The target is a bacterial acetyltransferase of the GNAT family. Its binding site centres on a helix with a largely nonpolar face and a few basic side chains, bordered by loops and a strand rich in aromatic residues. The binder is a 64-residue minibinder with two helices and a C-terminal tail. All structures here are computed, and every verdict on binding comes from a prediction of the interface, with nothing measured.

Target sequence: MTSVDVHYLQILSLATLKSKALPEKYQDRVQLIEAQRPQPELNRYLYAAVGGDWYWTDRLSWSYQQWLDAISGPNHRTFICYLDGTPAGYFELHKHPQADVEISYFGLLPDAYGLGLGGWLLTRCIQEAFDWGASKVWVHTCTLDHPAAMANYKARGMWHYHTEKEQRDTSQPSPGPWQGANRPRIEPPAR

Starting binder: MFEGMTPEQFERLLDRLVERIDELEDAGRYREALALARFYMAALAAYNELAERIGYEEQLRRPR

Modelled complex:
């Protein structure tokens, strides 16, 4: 078991958003598309593919119905970023009472790391939340997430307001998206 | 490594690191941006340990 910090960040209006533009070279190659019909298979795939190296594991054991309940109805939205017709990242928004919008999941697929898309995607995520009528937008992230996540949230104008401590089992590496489809690890030869 | 820093000095360092990571990404220097992001997370952990030890509570930090 490892103690991890879970940091909570928020932003209260578009006026304080520090936007990042989509790099010019991607203008005709990137699409952001909302998944308007609930498909548990799609959200489970994205959850596993984006979070597989970062201990996103709590939902992997969910039944079809648990997934369907979480992603259906007027208080959930899923958006997928495509680069050259291929998924590159995604985010999920959840509307709580009083128009409090949570970024439930946000991230890039590993093949899309290092392309300059993260800041723009988070900009669009916050914009979509406020266009949906958010009174505030918030997220939580822990120290097991991608190391650039916290910096990205802060760079877009979100600020820290709360931290909780949590115990997580890290005795094994994060499982990757699924058996047989995990990204190969680069290991030095045995010496 | 962070010896002698006040919480306010830490907060300024953390803000500068966020800005620099953003600049490196804009310049396409992604390996350097990632290395700096890892350092940022270490600095953040040190800041949180200091704040907890001395009872410093971060104010709600809206952008100015």
């Amino acid at each position: 078991m490892t103690s991890v910090d879970v940091h909570y960040l928020q932003i209260l209006s578009l006026a304080t958003l520090k936007s990042k533009a989509l790099p010019e070279k991607y203008q005709d190659r990137v699409q952001l598309i909302e998944a308007q019909r609930p498909q548990p298979e799609l959200n489970r795939y994205l959850y596993a593919a984006v979070g597989g190296d970062w201990y996103w594991t709590d939902r992997l054991s969910w039944s079809y119905q648990q997934w369907l309940d979480a992603i259906s109805g007027p208080n959930h939205r899923t958006f997928i970023c495509y680069l050259d017709g291929t998924p590159a990242g995604y985010f999920e928004l959840h509307k709580h009472p009083q128009a409090d919008v949570e970024i439930s999941y946000f991230g890039l697929l590993p093949d899309a790391y290092g392309l300059g898309l993260g800041g723009w995607l988070l900009t669009r995520c916050i914009q979509e939340a406020f266009d949906w009528g958010a009174s505030k937008v918030w997220v939580h992230t822990c120290t097991l997430d991608h190391p650039a996540a916290m910096a990205n949230y802060k760079a877009r104008g979100m600020w820290h307001y709360h931290t909780e401590k949590e115990q997580r089992d890290t005795s094994q590496p994060s499982p990757g998206p699924w058996q047989g489809a995990n990204r190969p690890r680069i290991e030095p030869p045995a010496r | 490594m962070f010896e002698g820093m006040t919480p306010e000095q830490f907060e300024r360092l953390l803000d500068r690191l966020v800005e620099r990571i953003d600049e490196l990404e804009d310049a396409g220097r992604y390996r350097e941006a990632l290395a700096l992001a890892r350092f940022y997370m270490a600095a953040l952990a040190a800041y949180n340990e200091l704040a907890e030890r001395i009872g410093y509570e971060e104010q709600l930090r809206r952008p100015r």

In the starting model, the binder's Val18, Ile21, Ala37, Tyr40, Met41 and Leu44 cover target Pro147, Ala148, Met150, Ala151, Lys154 and Ala155. Binder Asp22 and Asp26 pair with basic residues nearby, and the tail lies along target Trp159, His160 and Tyr161. Every substitution below is in the binder, and each mutant is built on the running best, initially this design.

## Mutant 1

In p.Asp22Asn + p.Arg62Glu, the original first-helix aspartate forms salt bridges with target Lys20 and Arg156 and touches Ala155, while the tail arginine rests on target Trp159. The pair seems to hurt predicted binding. Asn22 keeps the Ala155 contact and hydrogen-bonds to Arg156, but both salt bridges are gone. Glu62 still meets Trp159. The lost charge pairing is the likelier cause, though the two substitutions are not separated.

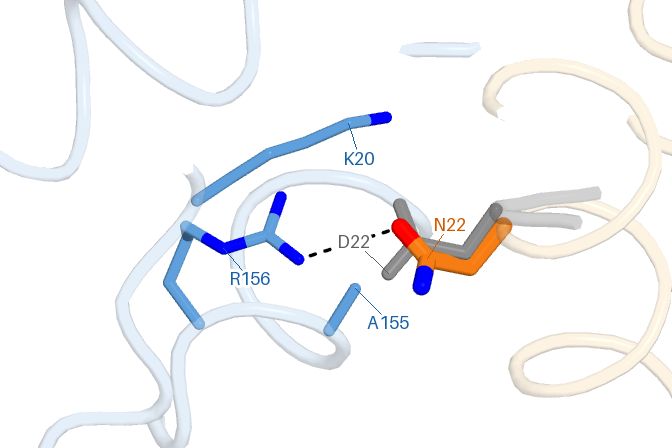
Close-up of p.Asp22Asn, with the old side chain in gray, the new one in orange, and target Lys20, Ala155 and Arg156 in blue. Dashes in these pictures mark polar contacts in a single prediction; the text goes by what most predictions agree on, which may be fewer bonds.

## Mutant 2

The substitutions p.Glu25Asp + p.Leu34Met replace a first-helix glutamate that grazes target Lys20 and a second-helix leucine that grazes target His146 and Pro147. Modelled binding moves neither up nor down. Asp25 gains a salt bridge to Lys20, and Met34 settles against His146. Lys20 already has two acidic partners, so a third may add little. The running best stands.

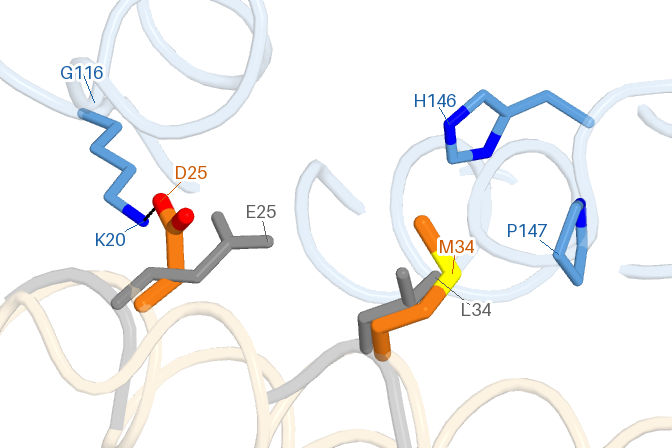
p.Leu34Met and p.Glu25Asp, shown with target Lys20, Gly116, His146 and Pro147.

## Mutant 3

With p.Glu52Leu + p.Arg61Lys, two peripheral residues change: the second-helix glutamate only brushes target Lys165, and the tail arginine brushes target Trp159. The model predicts essentially unaltered binding. Neither new side chain holds a steady contact, and there was probably little to lose. Neither is kept.

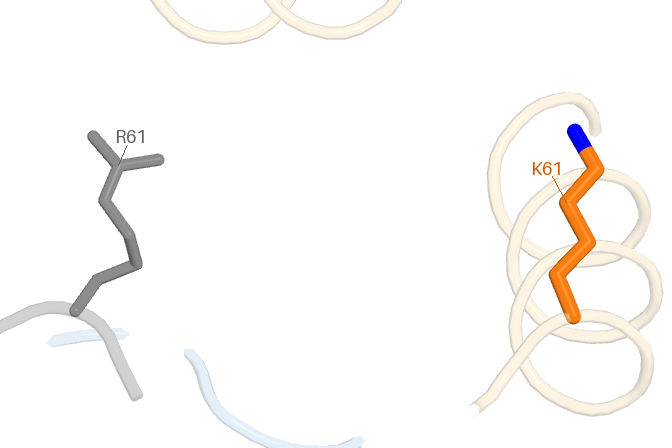
p.Arg61Lys, with the old binder laid onto the new pose and no target residue near enough to draw.

## Mutant 4

Next, p.Asp22Glu + p.Leu60His lengthens the acid that bridges target Lys20 and Arg156 and replaces a tail leucine lying on target Tyr161. The pair seems not to matter for predicted binding and is set aside. Glu22 retains both salt bridges and the contact with target Ala155, suggesting that charge counts for more than length here. His60 has no stable partner, so the leucine's contact looks dispensable.

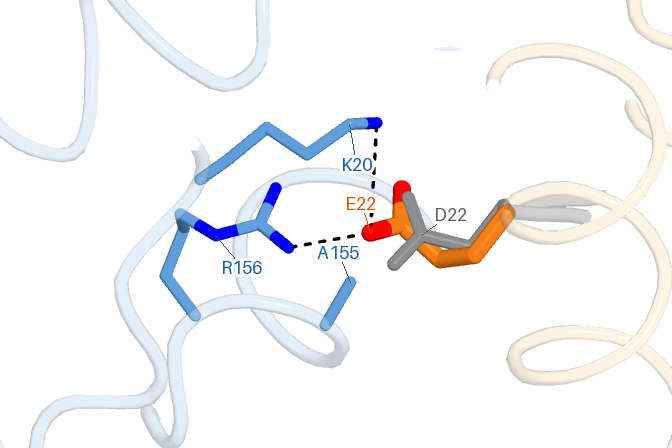
p.Asp22Glu beside target Lys20, Ala155 and Arg156.

## Mutant 5

In p.Leu44Ile + p.Glu58Asn, the second-helix leucine sits against target Met150, and the tail glutamate touches and hydrogen-bonds to target His160. Computed binding stays about level. Ile44 preserves the nonpolar contact with Met150, while Asn58 lets go of His160, implying that this hydrogen bond contributes little. The starting design remains the running best.

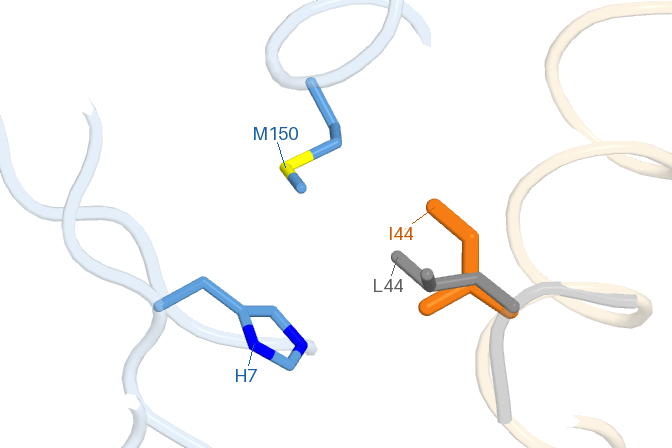
p.Leu44Ile with target His7 and Met150.

## Mutant 6

The combination p.Arg38Asp + p.Leu44Met + p.Arg61Ala alters second-helix residues resting on target Pro147 and Met150, along with the tail's faint contact with target Trp159. The prediction is severely impaired binding. The binder adopts a different pose, in which Asp38 pairs with target Lys154 and neither Met44 nor Ala61 has a steady contact. The reversed charge may draw the helix out of place, but any of the three could contribute.

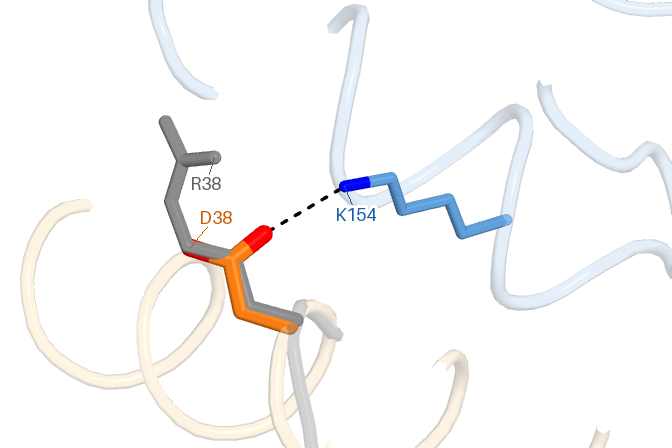
p.Arg38Asp and target Lys154, with the old binder laid onto the new pose.

## Mutant 7

In p.Glu25Leu + p.Ala37Glu, the glutamate is at the fringe of target Lys20, and the second-helix alanine fits against target Ala148. The pair appears to hurt predicted binding badly. The model cannot place the binder with confidence, so no new contacts can be read. Plausibly, a spot where two alanines meet cannot accommodate a long, charged side chain, although Leu25 may share the blame.

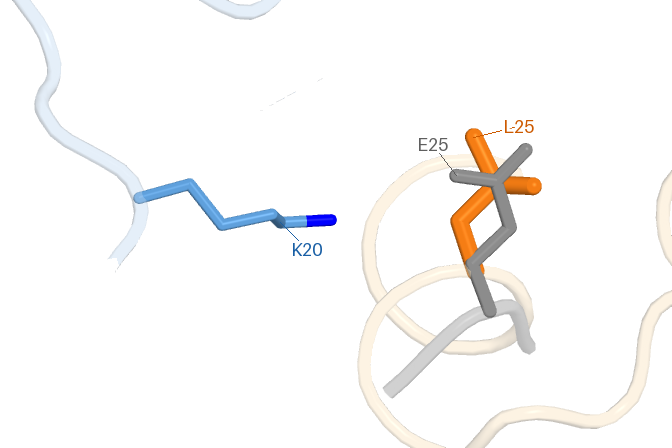
p.Glu25Leu near target Lys20, with the mutant laid onto the earlier design's pose.

## Mutant 8

The substitutions p.Tyr30His + p.Leu60Asp replace a second-helix tyrosine lying across target Gly114, Leu115 and Gly116, and the tail leucine on target Tyr161. Per the model, binding moves upward, and both join the running best. His30 still covers Gly114 and Leu115. Asp60 hydrogen-bonds to target Trp159, and binder Tyr40 gains a hydrogen bond to target Lys154. An acid may suit this stretch of tail because that lysine is nearby, but the credit belongs to the pair.

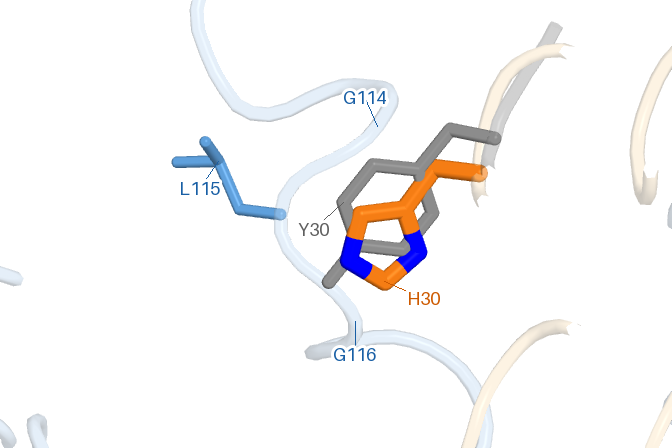
p.Tyr30His against target Gly114, Leu115 and Gly116.

## Mutant 9

In p.Gly28Tyr + p.Asn48Leu, the glycine in the loop between the helices has no steady contact, and the second-helix asparagine only skims target Asp5 and His7. The model predicts improved binding, and both are carried forward. Tyr28 lies against target Lys25 and Leu115, and Leu48 against target His160. Binder Leu34 and Leu44 also engage target Pro147 and His7, respectively. Added nonpolar coverage at both ends of the interface probably outweighs the contacts lost by binder His30, Tyr40 and Pro63.

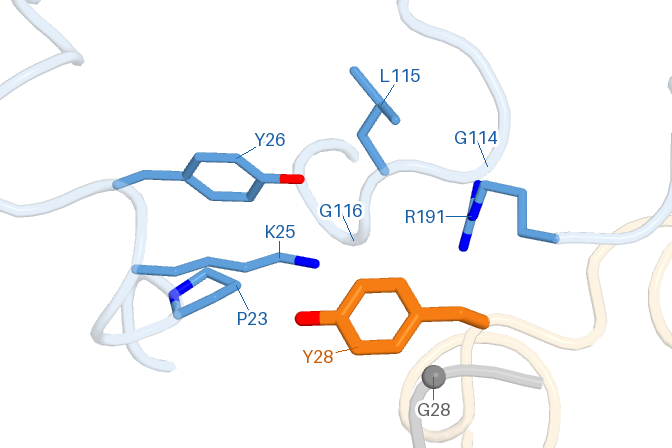
p.Gly28Tyr among target residues including Pro23, Lys25, Tyr26 and Leu115.

## Mutant 10

With p.Leu34Phe + p.Glu58Gln, the leucine now resting on target Pro147 becomes aromatic, and the glutamate bonded to target His160 loses its charge. This seems to make no difference to predicted binding, and the mutant is not kept. Phe34 spreads over target Trp54, His146 and Pro147. Gln58 keeps the hydrogen bond, but both it and binder Leu48 stop packing against His160. Gains and losses may cancel.

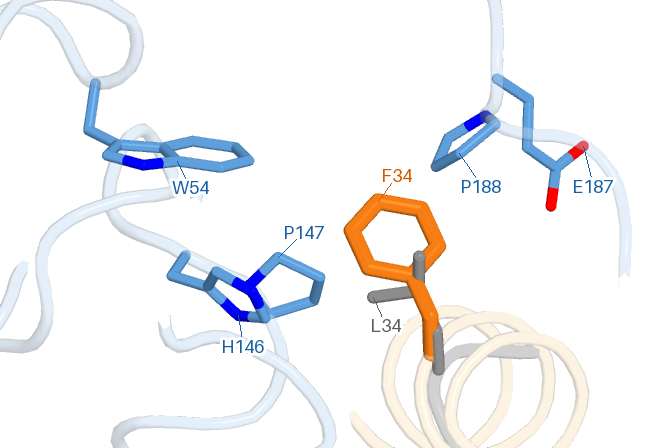
p.Leu34Phe with target Trp54, His146, Pro147, Glu187 and Pro188.

## Mutant 11

The set p.Asp22Val + p.Tyr40Phe + p.Leu48Gln changes the acid paired with target Lys20 and Arg156, the second-helix tyrosine over target Met150 and Ala151, and the leucine on target His160. Modelled binding falls sharply. Val22 retains only its contact with target Ala155, and Gln48 makes just glancing contacts. Phe40 keeps the tyrosine's packing and adds target Lys154. The missing salt bridges, as in mutant 1, and the weaker packing at position 48 are therefore the likelier causes.

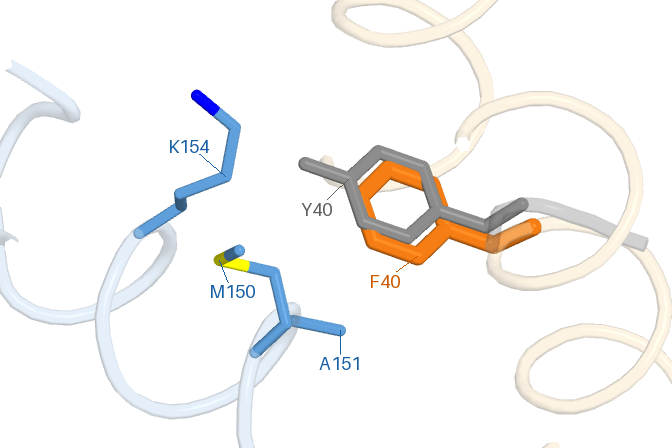
p.Tyr40Phe over target Met150, Ala151 and Lys154.

## Mutant 12

In p.Tyr28Lys + p.Leu48Lys + p.Glu58Asp, the tyrosine covers target Lys25 and Leu115, while the leucine and glutamate both meet target His160. The model predicts greatly impaired binding. Lys28 finds no lasting partner, and Lys48 and Asp58 hardly reach His160. Both side-chain contacts introduced in mutant 9 are lost, which probably explains much of the drop. A lysine near target Lys25 may also be repelled.

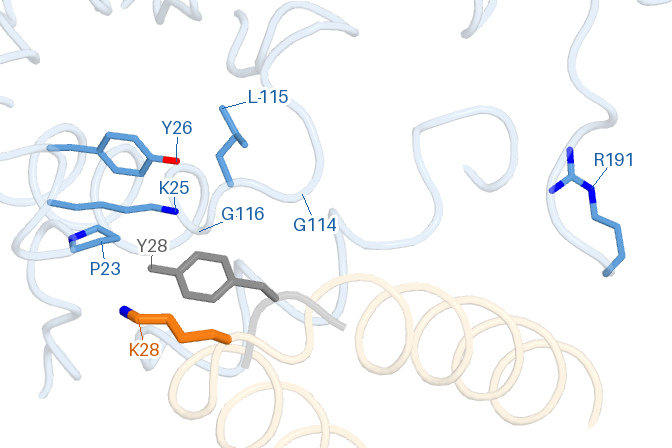
p.Tyr28Lys with target residues including Pro23, Lys25, Tyr26 and Leu115.

## Mutant 13

The combination p.Leu34Phe + p.Gln59Arg + p.Arg61Asn replaces the leucine on target Pro147, a tail glutamine with no steady contact, and the arginine grazing target Trp159. It seems to help predicted binding, and all three enter the running best. Phe34 again spans target Trp54, His146 and Pro147, and Asn61 rests on target Tyr161. Arg59 has no stable partner, and binder Leu44 loses touch with target His7. Since Phe34 brought no net gain in mutant 10, the benefit may come from the tail, or from leaving Glu58 in place beside the new ring.

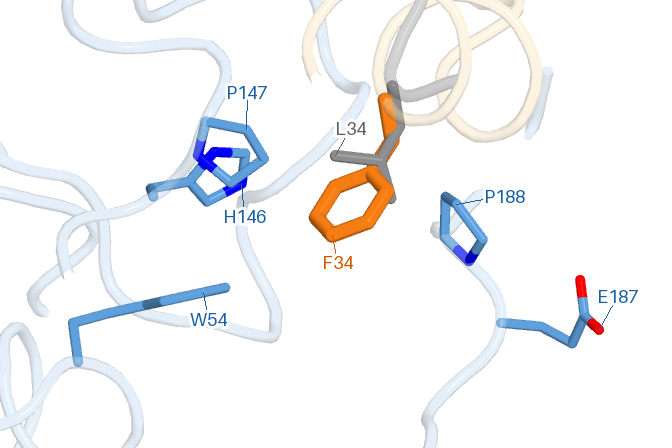
p.Leu34Phe beside target Trp54, His146, Pro147, Glu187 and Pro188.

## Mutant 14

In p.Tyr28Trp + p.Arg38Gln, the loop tyrosine lies on target Lys25 and Leu115, and the arginine on target Pro147. Computed binding moves downward. Trp28 nevertheless extends to target Pro23, Tyr26 and Gly116, and Gln38 still touches Pro147, so the contacts do not explain the decline. The larger ring may fit awkwardly, or the arginine's charge may matter, perhaps through nearby target Glu187.

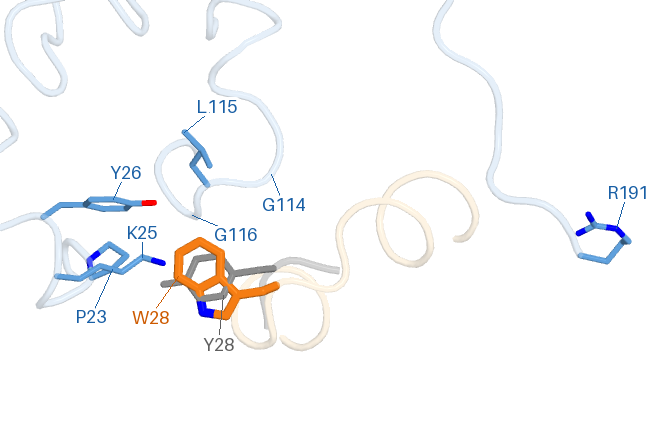
p.Tyr28Trp among target Pro23, Lys25, Tyr26, Leu115, Gly116 and their neighbours.

## Mutant 15

The substitutions p.Arg38Tyr + p.Tyr40Arg exchange the arginine on target Pro147 with the tyrosine on target Met150 and Ala151. Binding is predicted to be much weaker, and the pose shifts. Tyr38 touches target Pro147 and Pro188, but Arg40 gives up the ring's packing and brings a positive charge close to target Lys154. Binder Asp60, which pairs with Lys154 in the running best, loses that salt bridge and its contact with target Trp159, while binder Asp15 takes up the lysine. Repulsion and lost central packing are plausible causes, though Arg38 is again missing too.

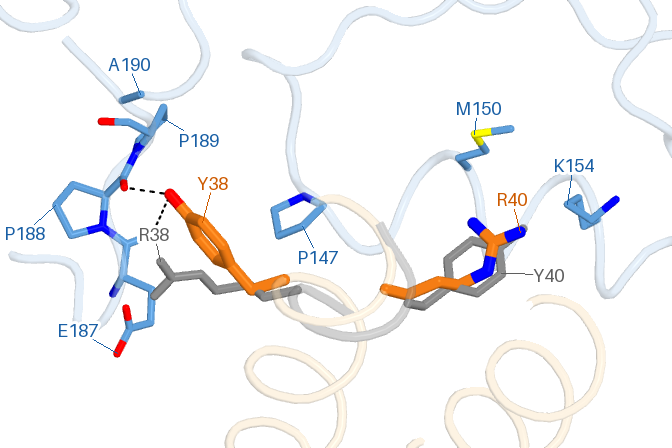
p.Arg38Tyr and p.Tyr40Arg, with target residues including Pro147, Met150, Lys154, Glu187 and Pro188.

## Mutant 16

In p.Ile21Tyr + p.Arg38Phe + p.Asp60Val, the first-helix isoleucine meets target Ala151, the arginine rests on target Pro147, and the aspartate pairs with target Lys154 while touching Trp159. Together they seem to hurt predicted binding severely, and no reliable pose emerges. Crowding at Ala151, the loss of Arg38 and the removal of the tail's salt bridge are all possible reasons that cannot be told apart.

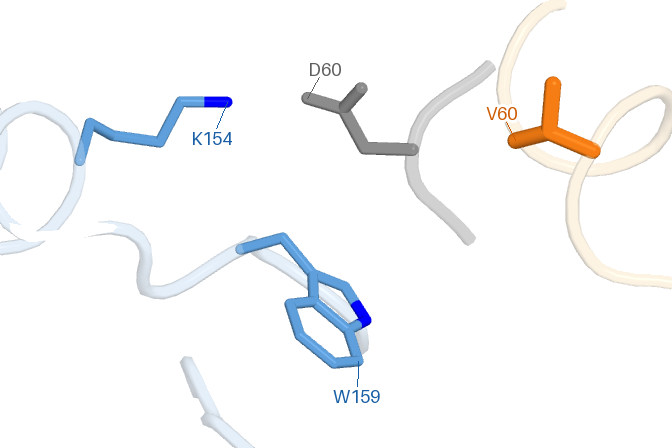
p.Asp60Val with target Lys154 and Trp159, the mutant laid onto the earlier design's pose.

## What the predictions favor

The overall best is mutant 13, which differs from the start by p.Gly28Tyr + p.Tyr30His + p.Leu34Phe + p.Asn48Leu + p.Gln59Arg + p.Leu60Asp + p.Arg61Asn. It is predicted to bind far better than the starting design, with a confidently modelled interface that also includes a salt bridge from binder Arg31 to target Glu187.

Final binder: MFEGMTPEQFERLLDRLVERIDELEDAYRHREAFALARFYMAALAAYLELAERIGYEERDNRPR

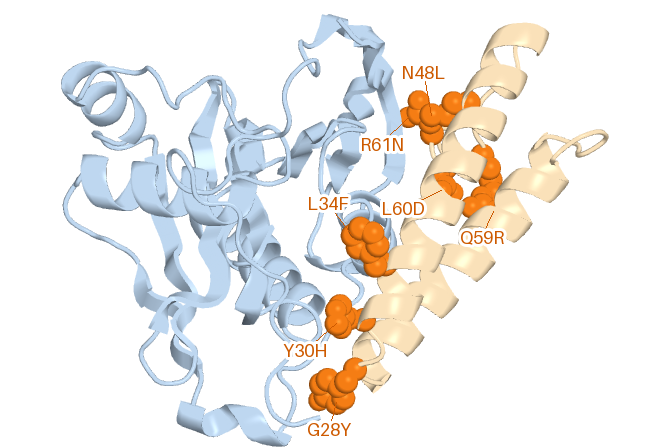
The whole final complex, with the target in pale blue, the binder in pale orange and the side chains that differ from the start as orange spheres.

The predictions favor a close nonpolar fit over the target surface from Pro147 to Ala155. Binder Val18, Ile21, Ala37, Tyr40, Met41 and Leu44 supply it, with a small residue apparently suited to position 37, a ring to 40, and leucine or isoleucine to 44. Around this centre, they favor acids facing the target's basic residues: aspartate or glutamate at binder position 22 for Lys20 and Arg156, Asp26 for Lys20, and Asp60 for Lys154.

At the edges, the favored binder has Tyr28 on target Lys25 and Leu115, His30 on Gly114, Phe34 on Trp54, His146 and Pro147, Leu48 on His160, and Asn61 on Tyr161. Binder Arg38 is worth keeping, since every mutant that replaces it is predicted to bind less well.

The predictions argue against a neutral residue at binder position 22, bulk at 21, bulk or charge at 37, a positive charge at 28 or 40, and glutamine or lysine at 48. Each substitution is tested alongside others, so these preferences are inferences, and extra contacts alone do not ensure better predicted binding.